Engineer: The target is a ParE-like toxin from a type II ParDE toxin-antitoxin system of Lacibacter.

Target sequence: MAFKLIVRSDVWTDVESAVDWYDHEVSGLGQRFFHSFEESAKKIVQNPYHYSFITKNVRRCPIKRFPYSILYITEESNIFILAVINRRRSNAYIRKRVK

Starting minibinder, 89 residues: GPTPEEILKIAQDALALLEKLAGENKFPKFDAAIDKLRSQLKSLMERLDAYPEGEDPLGHEFEAKYLRINVSMLKKAMKKAEAEAAAAQ

The predicted pose of the binder on its target:
């Protein structure tokens, strides 16, 4: 059973913002963030049901070594990445992003 | 996910932007970054042309997006350098 990963365009904006932020903190840290994001996305594809729900049908996969998470849903054989958010974001912000 | 053709489009657009930045560049300190990104984008495009469905199609999409992000970051860095040079004069 092959799952198709679909990353929404606003998620790429999330990722670019984080990469830019980390790279300004320490040269090269933005690249490390991107690779951790990529690793986490691939883990989701390998086992889409592994990660716990954060709300309703939305699951949360942590990004290793960074205080960020991937929020996603599964529908049929599709995985939709809905947001990449900092762990400190409020529940209201999370609900807005995954609506 | 995106088709190999859509991934190629991302890389082509990023390379077009990079070449525009290269033509506008007034600061030698960006030459190495421009050359590196050009080489990386051309390499990705060659691999997509040779192996459109590839061994890791997800990896190709992520590589294209990462390189596009780096071109965007280079653009920001160049604009900052231009502003600083203007302020110093």
């Amino acid at each position: 059973m092959a799952f198709k990963l679909i990353v929404r365009s606003d998620v790429w904006t999330d990722v670019e913002s984080a990469v830019d932020w980390y790279d300004h903190e320490v040269s090269g840290l933005g690249q490390r963030f991107f690779h951790s994001f990529e690793e986490s996305a691939k883990k989701i594809v390998q086992n889409p049901y592994h990660y716990s729900f954060i709300t309703k049908n939305v699951r949360r996969c942590p990004i290793k070594r960074f205080p960020y998470s991937i929020l996603y849903i599964t529908e049929e054989s599709n995985i939709f990445i809905l947001a990449v958010i900092n762990r400190r974001r409020s529940n209201a912000y999370i609900r807005k992003r995954v609506k | 996910g995106p088709t190999p053709e859509e991934i190629l489009k991302i890389a082509q657009d990023a390379l077009a932007l990079l070449e525009k930045l290269a033509g506008e560049n007034k600061f030698p300190k960006f030459d190495a970054a421009i050359d590196k990104l050009r080489s990386q984008l051309k390499s990705l495009m060659e691999r997509l042309d040779a192996y459109p469905e590839g061994e890791d199609p997800l990896g190709h999409e992520f590589e294209a997006k990462y390189l596009r992000i780096n071109v965007s970051m280079l653009k920001k860095a160049m604009k900052k350098a231009e502003a600083e040079a203007a302020a110093a004069q």

Where is the site?

Analyst: It is mostly helical, with hydrophobic target residues such as Trp12, Phe34 and Phe37, the acidic Glu16, Asp20 and Asp23, and a strand carrying Leu5. The binder faces it with its third helix. Nothing here is measured in a lab; structures and outcomes alike are computed.

Engineer: On that helix, Met73 rests against target Val19 and Asp23. Should I expect Met73 to Arg to leave binding intact, or change it?

Analyst: Change it for the better, by prediction. Arginine keeps those contacts and forms salt bridges with target Asp20 and Asp23, so its charge probably suits this acidic patch. This design becomes the parent sequence.

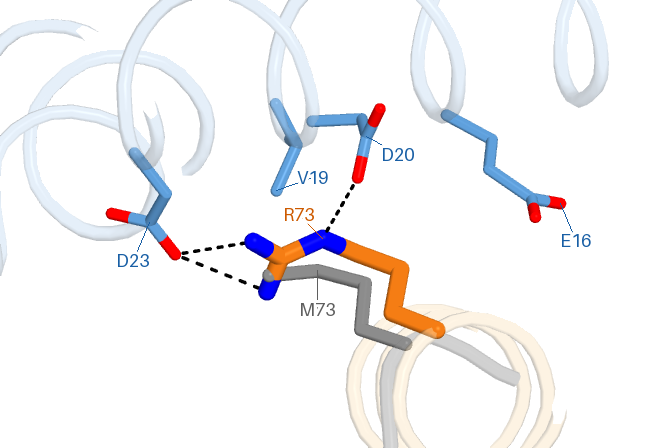
Met73 to Arg, with the old side chain gray, the new one orange, and target Glu16, Val19, Asp20 and Asp23 blue. Dashes in these pictures mark polar contacts in a single prediction; a bond that most other predictions lack is treated as absent in the text.

Engineer: Arg73 now pairs with those aspartates. After Arg73 to Phe, does the binder bind more or less avidly?

Analyst: Far less avidly, the prediction says. The binder shifts, and phenylalanine meets target Val19, Gly30 and Gln31. Losing the salt bridges is the likely cost.

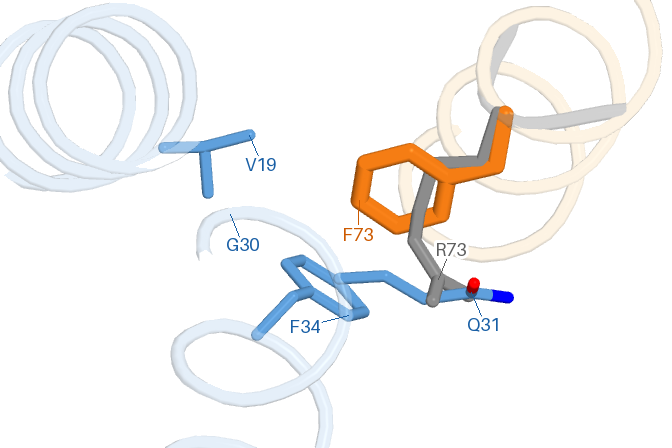
Arg73 to Phe near target Val19, Gly30, Gln31 and Phe34, with the old binder overlaid on the new pose.

Engineer: On the same helix, Gly59 grazes target Glu38 and Lys42, while Tyr66 lies against target Gln31 and Phe34. I'm considering ordering Gly59 to Ser with Tyr66 to Arg. Does it bind better or worse than the parent sequence?

Analyst: Worse; predicted binding drops. Ser59 makes no stable contact, Arg66 keeps only target Phe34, and Arg73 loses its bridge to target Asp20. The missing ring may matter, but this design cannot separate the mutations.

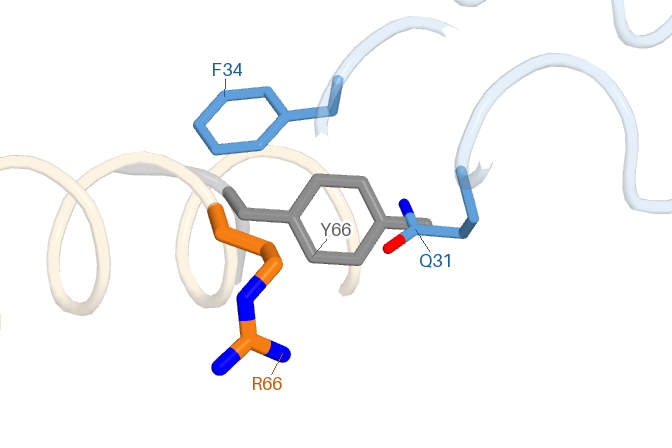
Tyr66 to Arg beside target Gln31 and Phe34.

Engineer: The binder's Gly1 makes a backbone hydrogen bond with target Leu5. Can you tell me whether Gly1 to Ser, plus Tyr66 to Phe beside target Gln31 and Phe34, improves or worsens binding?

Analyst: Worsens it, as modelled. Ser1 only brushes target Lys4 and Leu5, while Phe66 keeps both neighbours. Either the lost hydrogen bond or the missing tyrosine hydroxyl could be responsible.

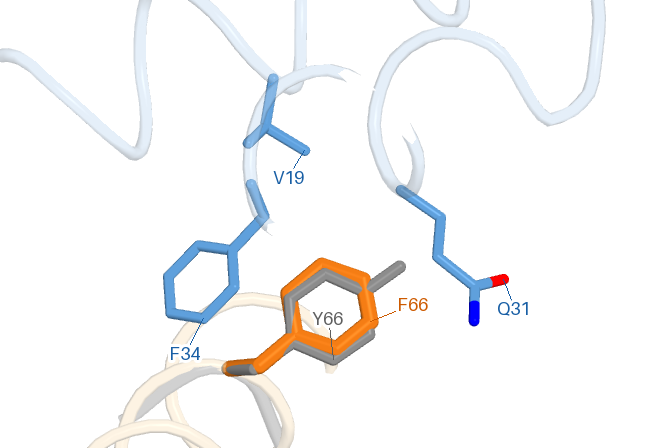
Tyr66 to Phe with target Val19, Gln31 and Phe34.

Engineer: The third helix's Phe62 nestles among target Leu5, Trp12, Phe34, Phe37, Glu38 and Ala41. Briefly: Phe62 to Tyr and binding?

Analyst: Impairs it severely, in the prediction, and the binder cannot be placed reliably. This largely hydrophobic pocket may lack room or a hydrogen-bond partner for the hydroxyl.

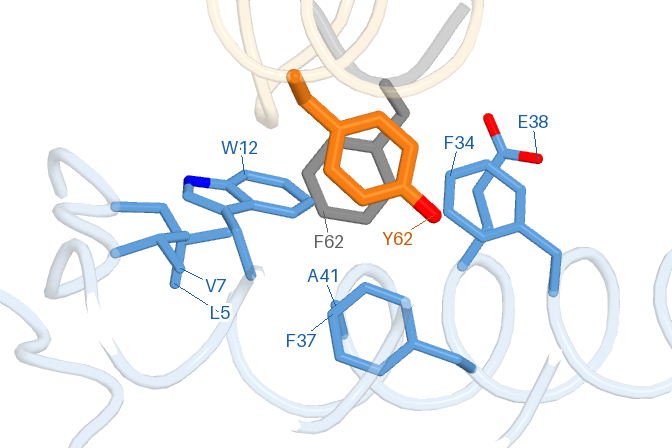
Phe62 to Tyr with target Leu5, Trp12, Phe34 and Phe37.

Engineer: Further along, Ser72 hydrogen-bonds to target Glu16. Should I expect Ser72 to Arg to leave binding intact, or change it?

Analyst: Expect a change for the worse. Arginine forms a salt bridge with that glutamate, so the contacts don't explain the drop. Perhaps a small side chain fits more easily.

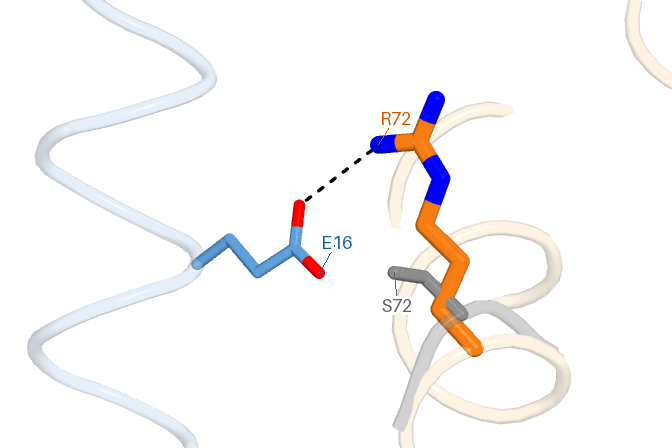
Ser72 to Arg beside target Glu16.

Engineer: Back to Gly1 and its backbone bond with target Leu5. After Gly1 to Asn, does the binder bind more or less avidly?

Analyst: More avidly, it seems from the prediction, and this becomes the parent sequence. Asn1 has no lasting target contact, though binder Ile69 regains a contact with target Phe34. The cause is unclear, but the backbone bond looks dispensable.

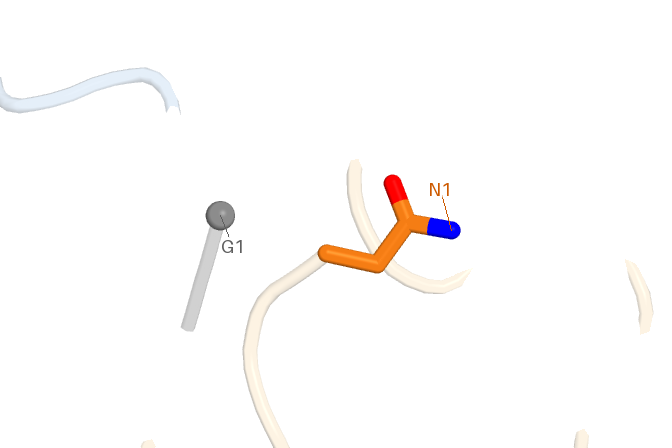
Gly1 to Asn, with the old binder overlaid on the new pose and no target residue nearby.

Engineer: Phe62 fills its pocket, and binder Lys76 pairs with target Glu16. If I order Phe62 to Val with Lys76 to Arg, does it bind better or worse than the parent sequence?

Analyst: Much worse; predicted binding drops sharply, with no dependable arrangement of the complex. Valine probably underfills the pocket, although Arg76 may contribute.

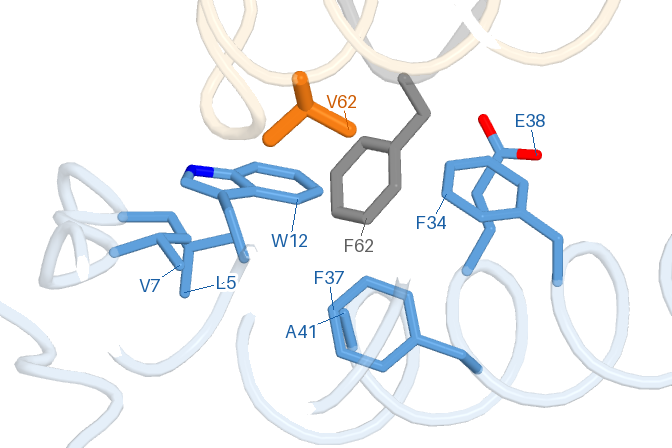
Phe62 to Val with target Leu5, Trp12, Phe34 and Phe37.

Engineer: Gly59 still skims target Glu38 and Lys42. Can you tell me whether Gly59 to Ser alone improves or worsens binding?

Analyst: Neither; the prediction looks neutral, so glycine stays. Serine hydrogen-bonds to target Lys42 while binder Leu58 loses contact with that lysine, possibly an even trade. This points toward Arg66 as the earlier pair's problem, though the parent sequence differs.

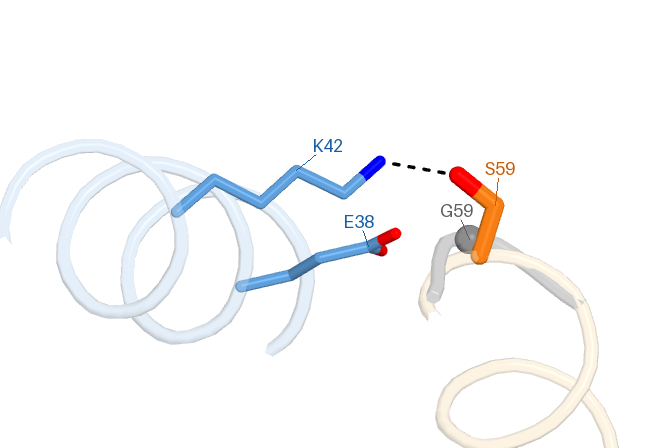
Gly59 to Ser beside target Glu38 and Lys42.

Engineer: Take Phe62 in its pocket and Tyr66 against target Gln31 and Phe34. Briefly: Phe62 to Ser with Tyr66 to Phe, and binding?

Analyst: Impairs predicted binding greatly, leaving the binder's placement uncertain. Small, polar serine seems a poor substitute for a pocket-filling ring, but neither mutation is isolated.

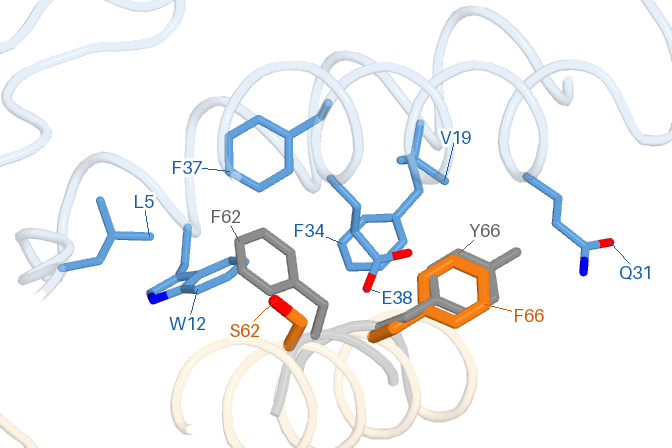
Phe62 to Ser and Tyr66 to Phe with target Trp12, Gln31, Phe34 and Phe37.

Engineer: Glu55, in a binder loop, has no consistent target contact. Should I expect Glu55 to Gln to leave binding intact, or change it?

Analyst: Leave it intact, as computed. Glutamine finds no partner either, so this charge probably matters little. The parent sequence stays.

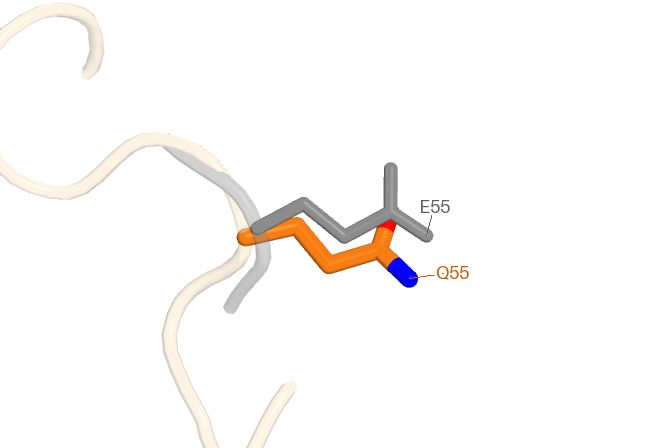
Glu55 to Gln, with no target residue nearby.

Engineer: On the third helix, Glu61 has no stable contact, and Lys65 leans on target Trp12. After Glu61 to Phe and Lys65 to Gln, does the binder bind more or less avidly?

Analyst: More avidly, by prediction, and both mutations join the parent sequence. Both new residues touch target Trp12, and binder Leu58 trades target Leu5 for Val45. Aromatic packing against tryptophan is a plausible reason, but the credit belongs to the pair.

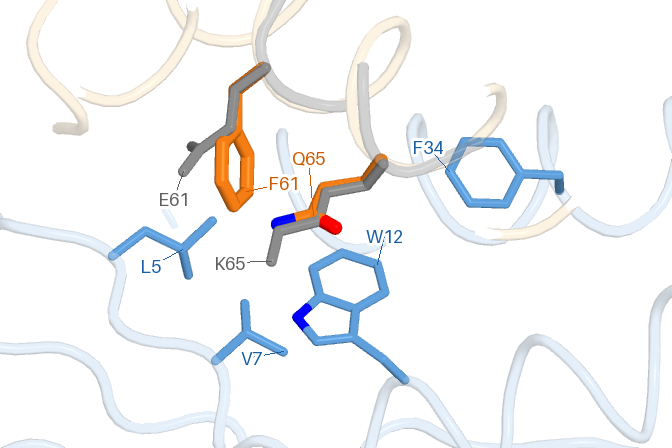
Glu61 to Phe and Lys65 to Gln with target Leu5, Val7, Trp12 and Phe34.

Engineer: Phe62's pocket now also includes target Lys42. I'm weighing an order for Phe62 to Asn. Better or worse than the parent sequence?

Analyst: Far worse; modelled binding falls steeply. Asparagine hydrogen-bonds to target Glu38 but otherwise touches only target Phe34. That bond apparently cannot replace the ring's broad hydrophobic contact.

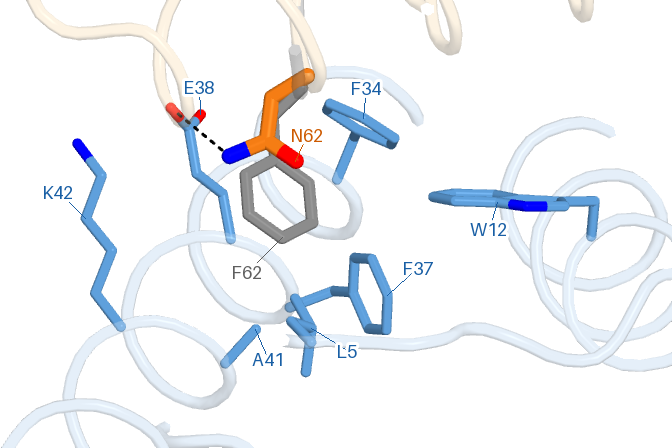
Phe62 to Asn with target Trp12, Phe34, Phe37 and Glu38.

Engineer: His60 and Ala86 sit on the third helix without engaging the target. Can you tell me whether His60 to Phe with Ala86 to Lys improves or worsens binding?

Analyst: Neither; it is predicted to be neutral. The replacements don't engage the target either, which probably explains it, and they are not kept.

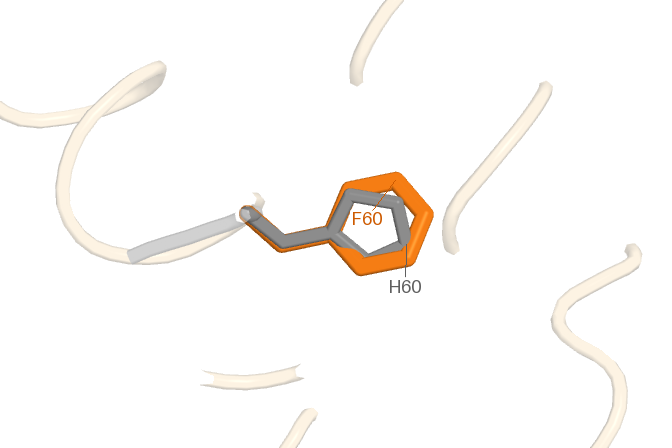
His60 to Phe, with no target residue nearby.

Engineer: Gln65 rests on target Trp12. Briefly: Gln65 to Ala and binding?

Analyst: No appreciable predicted effect, so glutamine stays. Alanine still reaches the tryptophan, suggesting the amide is unnecessary. The earlier gain may therefore come from adding Phe61 or removing Lys65.

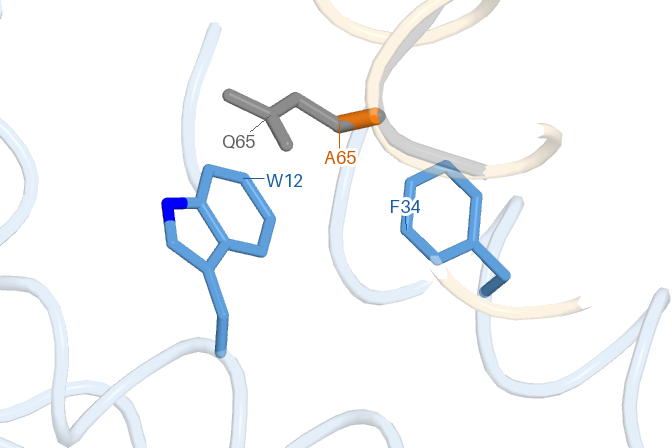
Gln65 to Ala beside target Trp12 and Phe34.

Engineer: Phe62 occupies its pocket, and Ser72 hydrogen-bonds to target Glu16. Should I expect Phe62 to Ala with Ser72 to Asn to leave binding intact, or change it?

Analyst: Change it for the worse, by prediction. Ala62 reaches only target Phe34 and Glu38, and Asn72 scarcely meets target Glu16. Either loss could matter. The contacts don't explain why this drop is milder than in the other designs replacing Phe62.

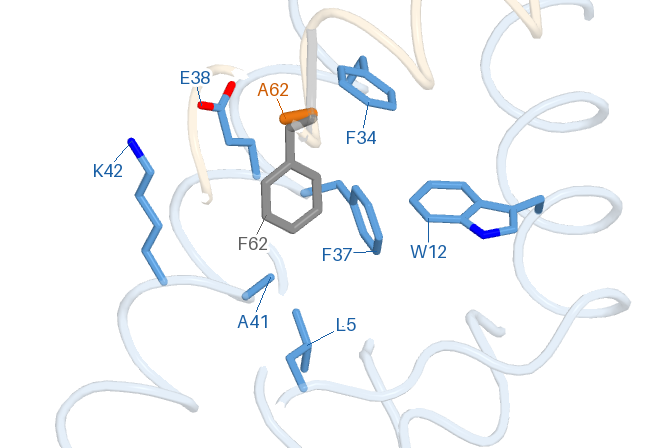
Phe62 to Ala with target Trp12, Phe34, Phe37 and Glu38.

Engineer: Phe61 lies against target Trp12, and Tyr66 against target Gln31 and Phe34. After Phe61 to Ile and Tyr66 to Met, does the binder bind more or less avidly?

Analyst: Far less avidly, as modelled. Ile61 merely grazes the tryptophan, and Met66 keeps only target Phe34. New polar links, from binder Arg68 to target Glu16 and binder Asn70 to target Gln31, don't compensate. Lost aromatic packing is the likely cause, with each mutation's share unknown.

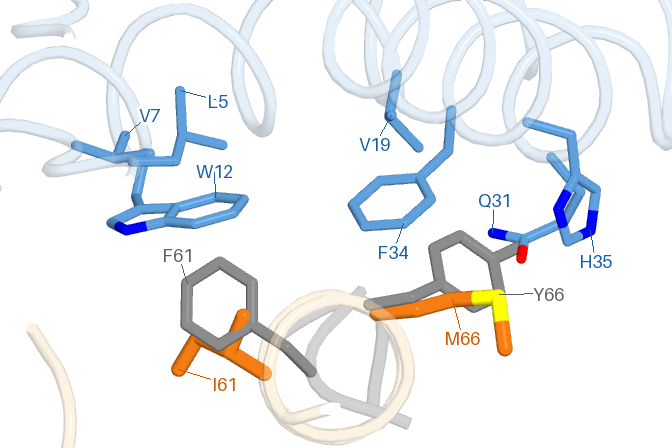
Phe61 to Ile and Tyr66 to Met with target Trp12, Gln31 and Phe34.

Engineer: Which design is best overall?

Analyst: The one combining Gly1 to Asn, Glu61 to Phe, Lys65 to Gln and Met73 to Arg. It is predicted to bind far better than the start, with a confidently modelled interface.

Final sequence: NPTPEEILKIAQDALALLEKLAGENKFPKFDAAIDKLRSQLKSLMERLDAYPEGEDPLGHFFEAQYLRINVSRLKKAMKKAEAEAAAAQ

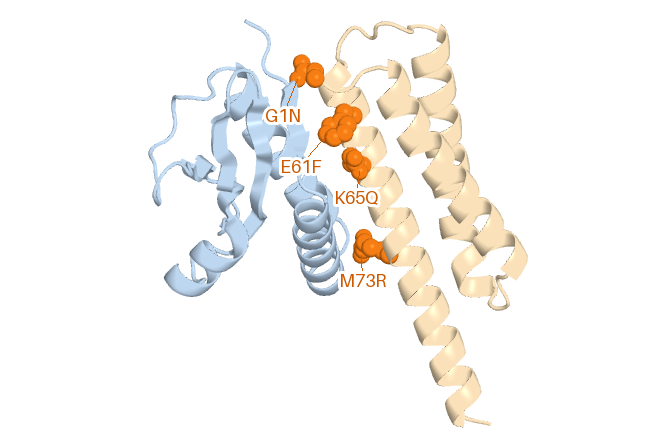
The whole final complex, with the target pale blue, the binder pale orange, and side chains that differ from the start as orange spheres.

Engineer: So what does this target want from a binder?

Analyst: The predictions favor a helix with an aromatic stretch followed by a positively charged one. Binder position 62 wants phenylalanine, in the pocket around target Leu5, Trp12, Phe34 and Phe37. Beside it, they favor Phe61 against target Trp12 and Tyr66 against target Gln31 and Phe34, though that evidence comes from paired mutations. Position 65 accepts glutamine or alanine.

At the acidic patch, they favor Arg73 bridging target Asp20 and Asp23, with binder Ser72 and Lys76 engaging target Glu16.

They argue against shrinking Phe62 or adding polarity there, replacing Arg73 with a hydrophobic ring, or putting arginine at 72 just to gain a salt bridge. Mutations at binder positions 55, 60 and 86, which make no lasting contact, leave predicted binding about the same.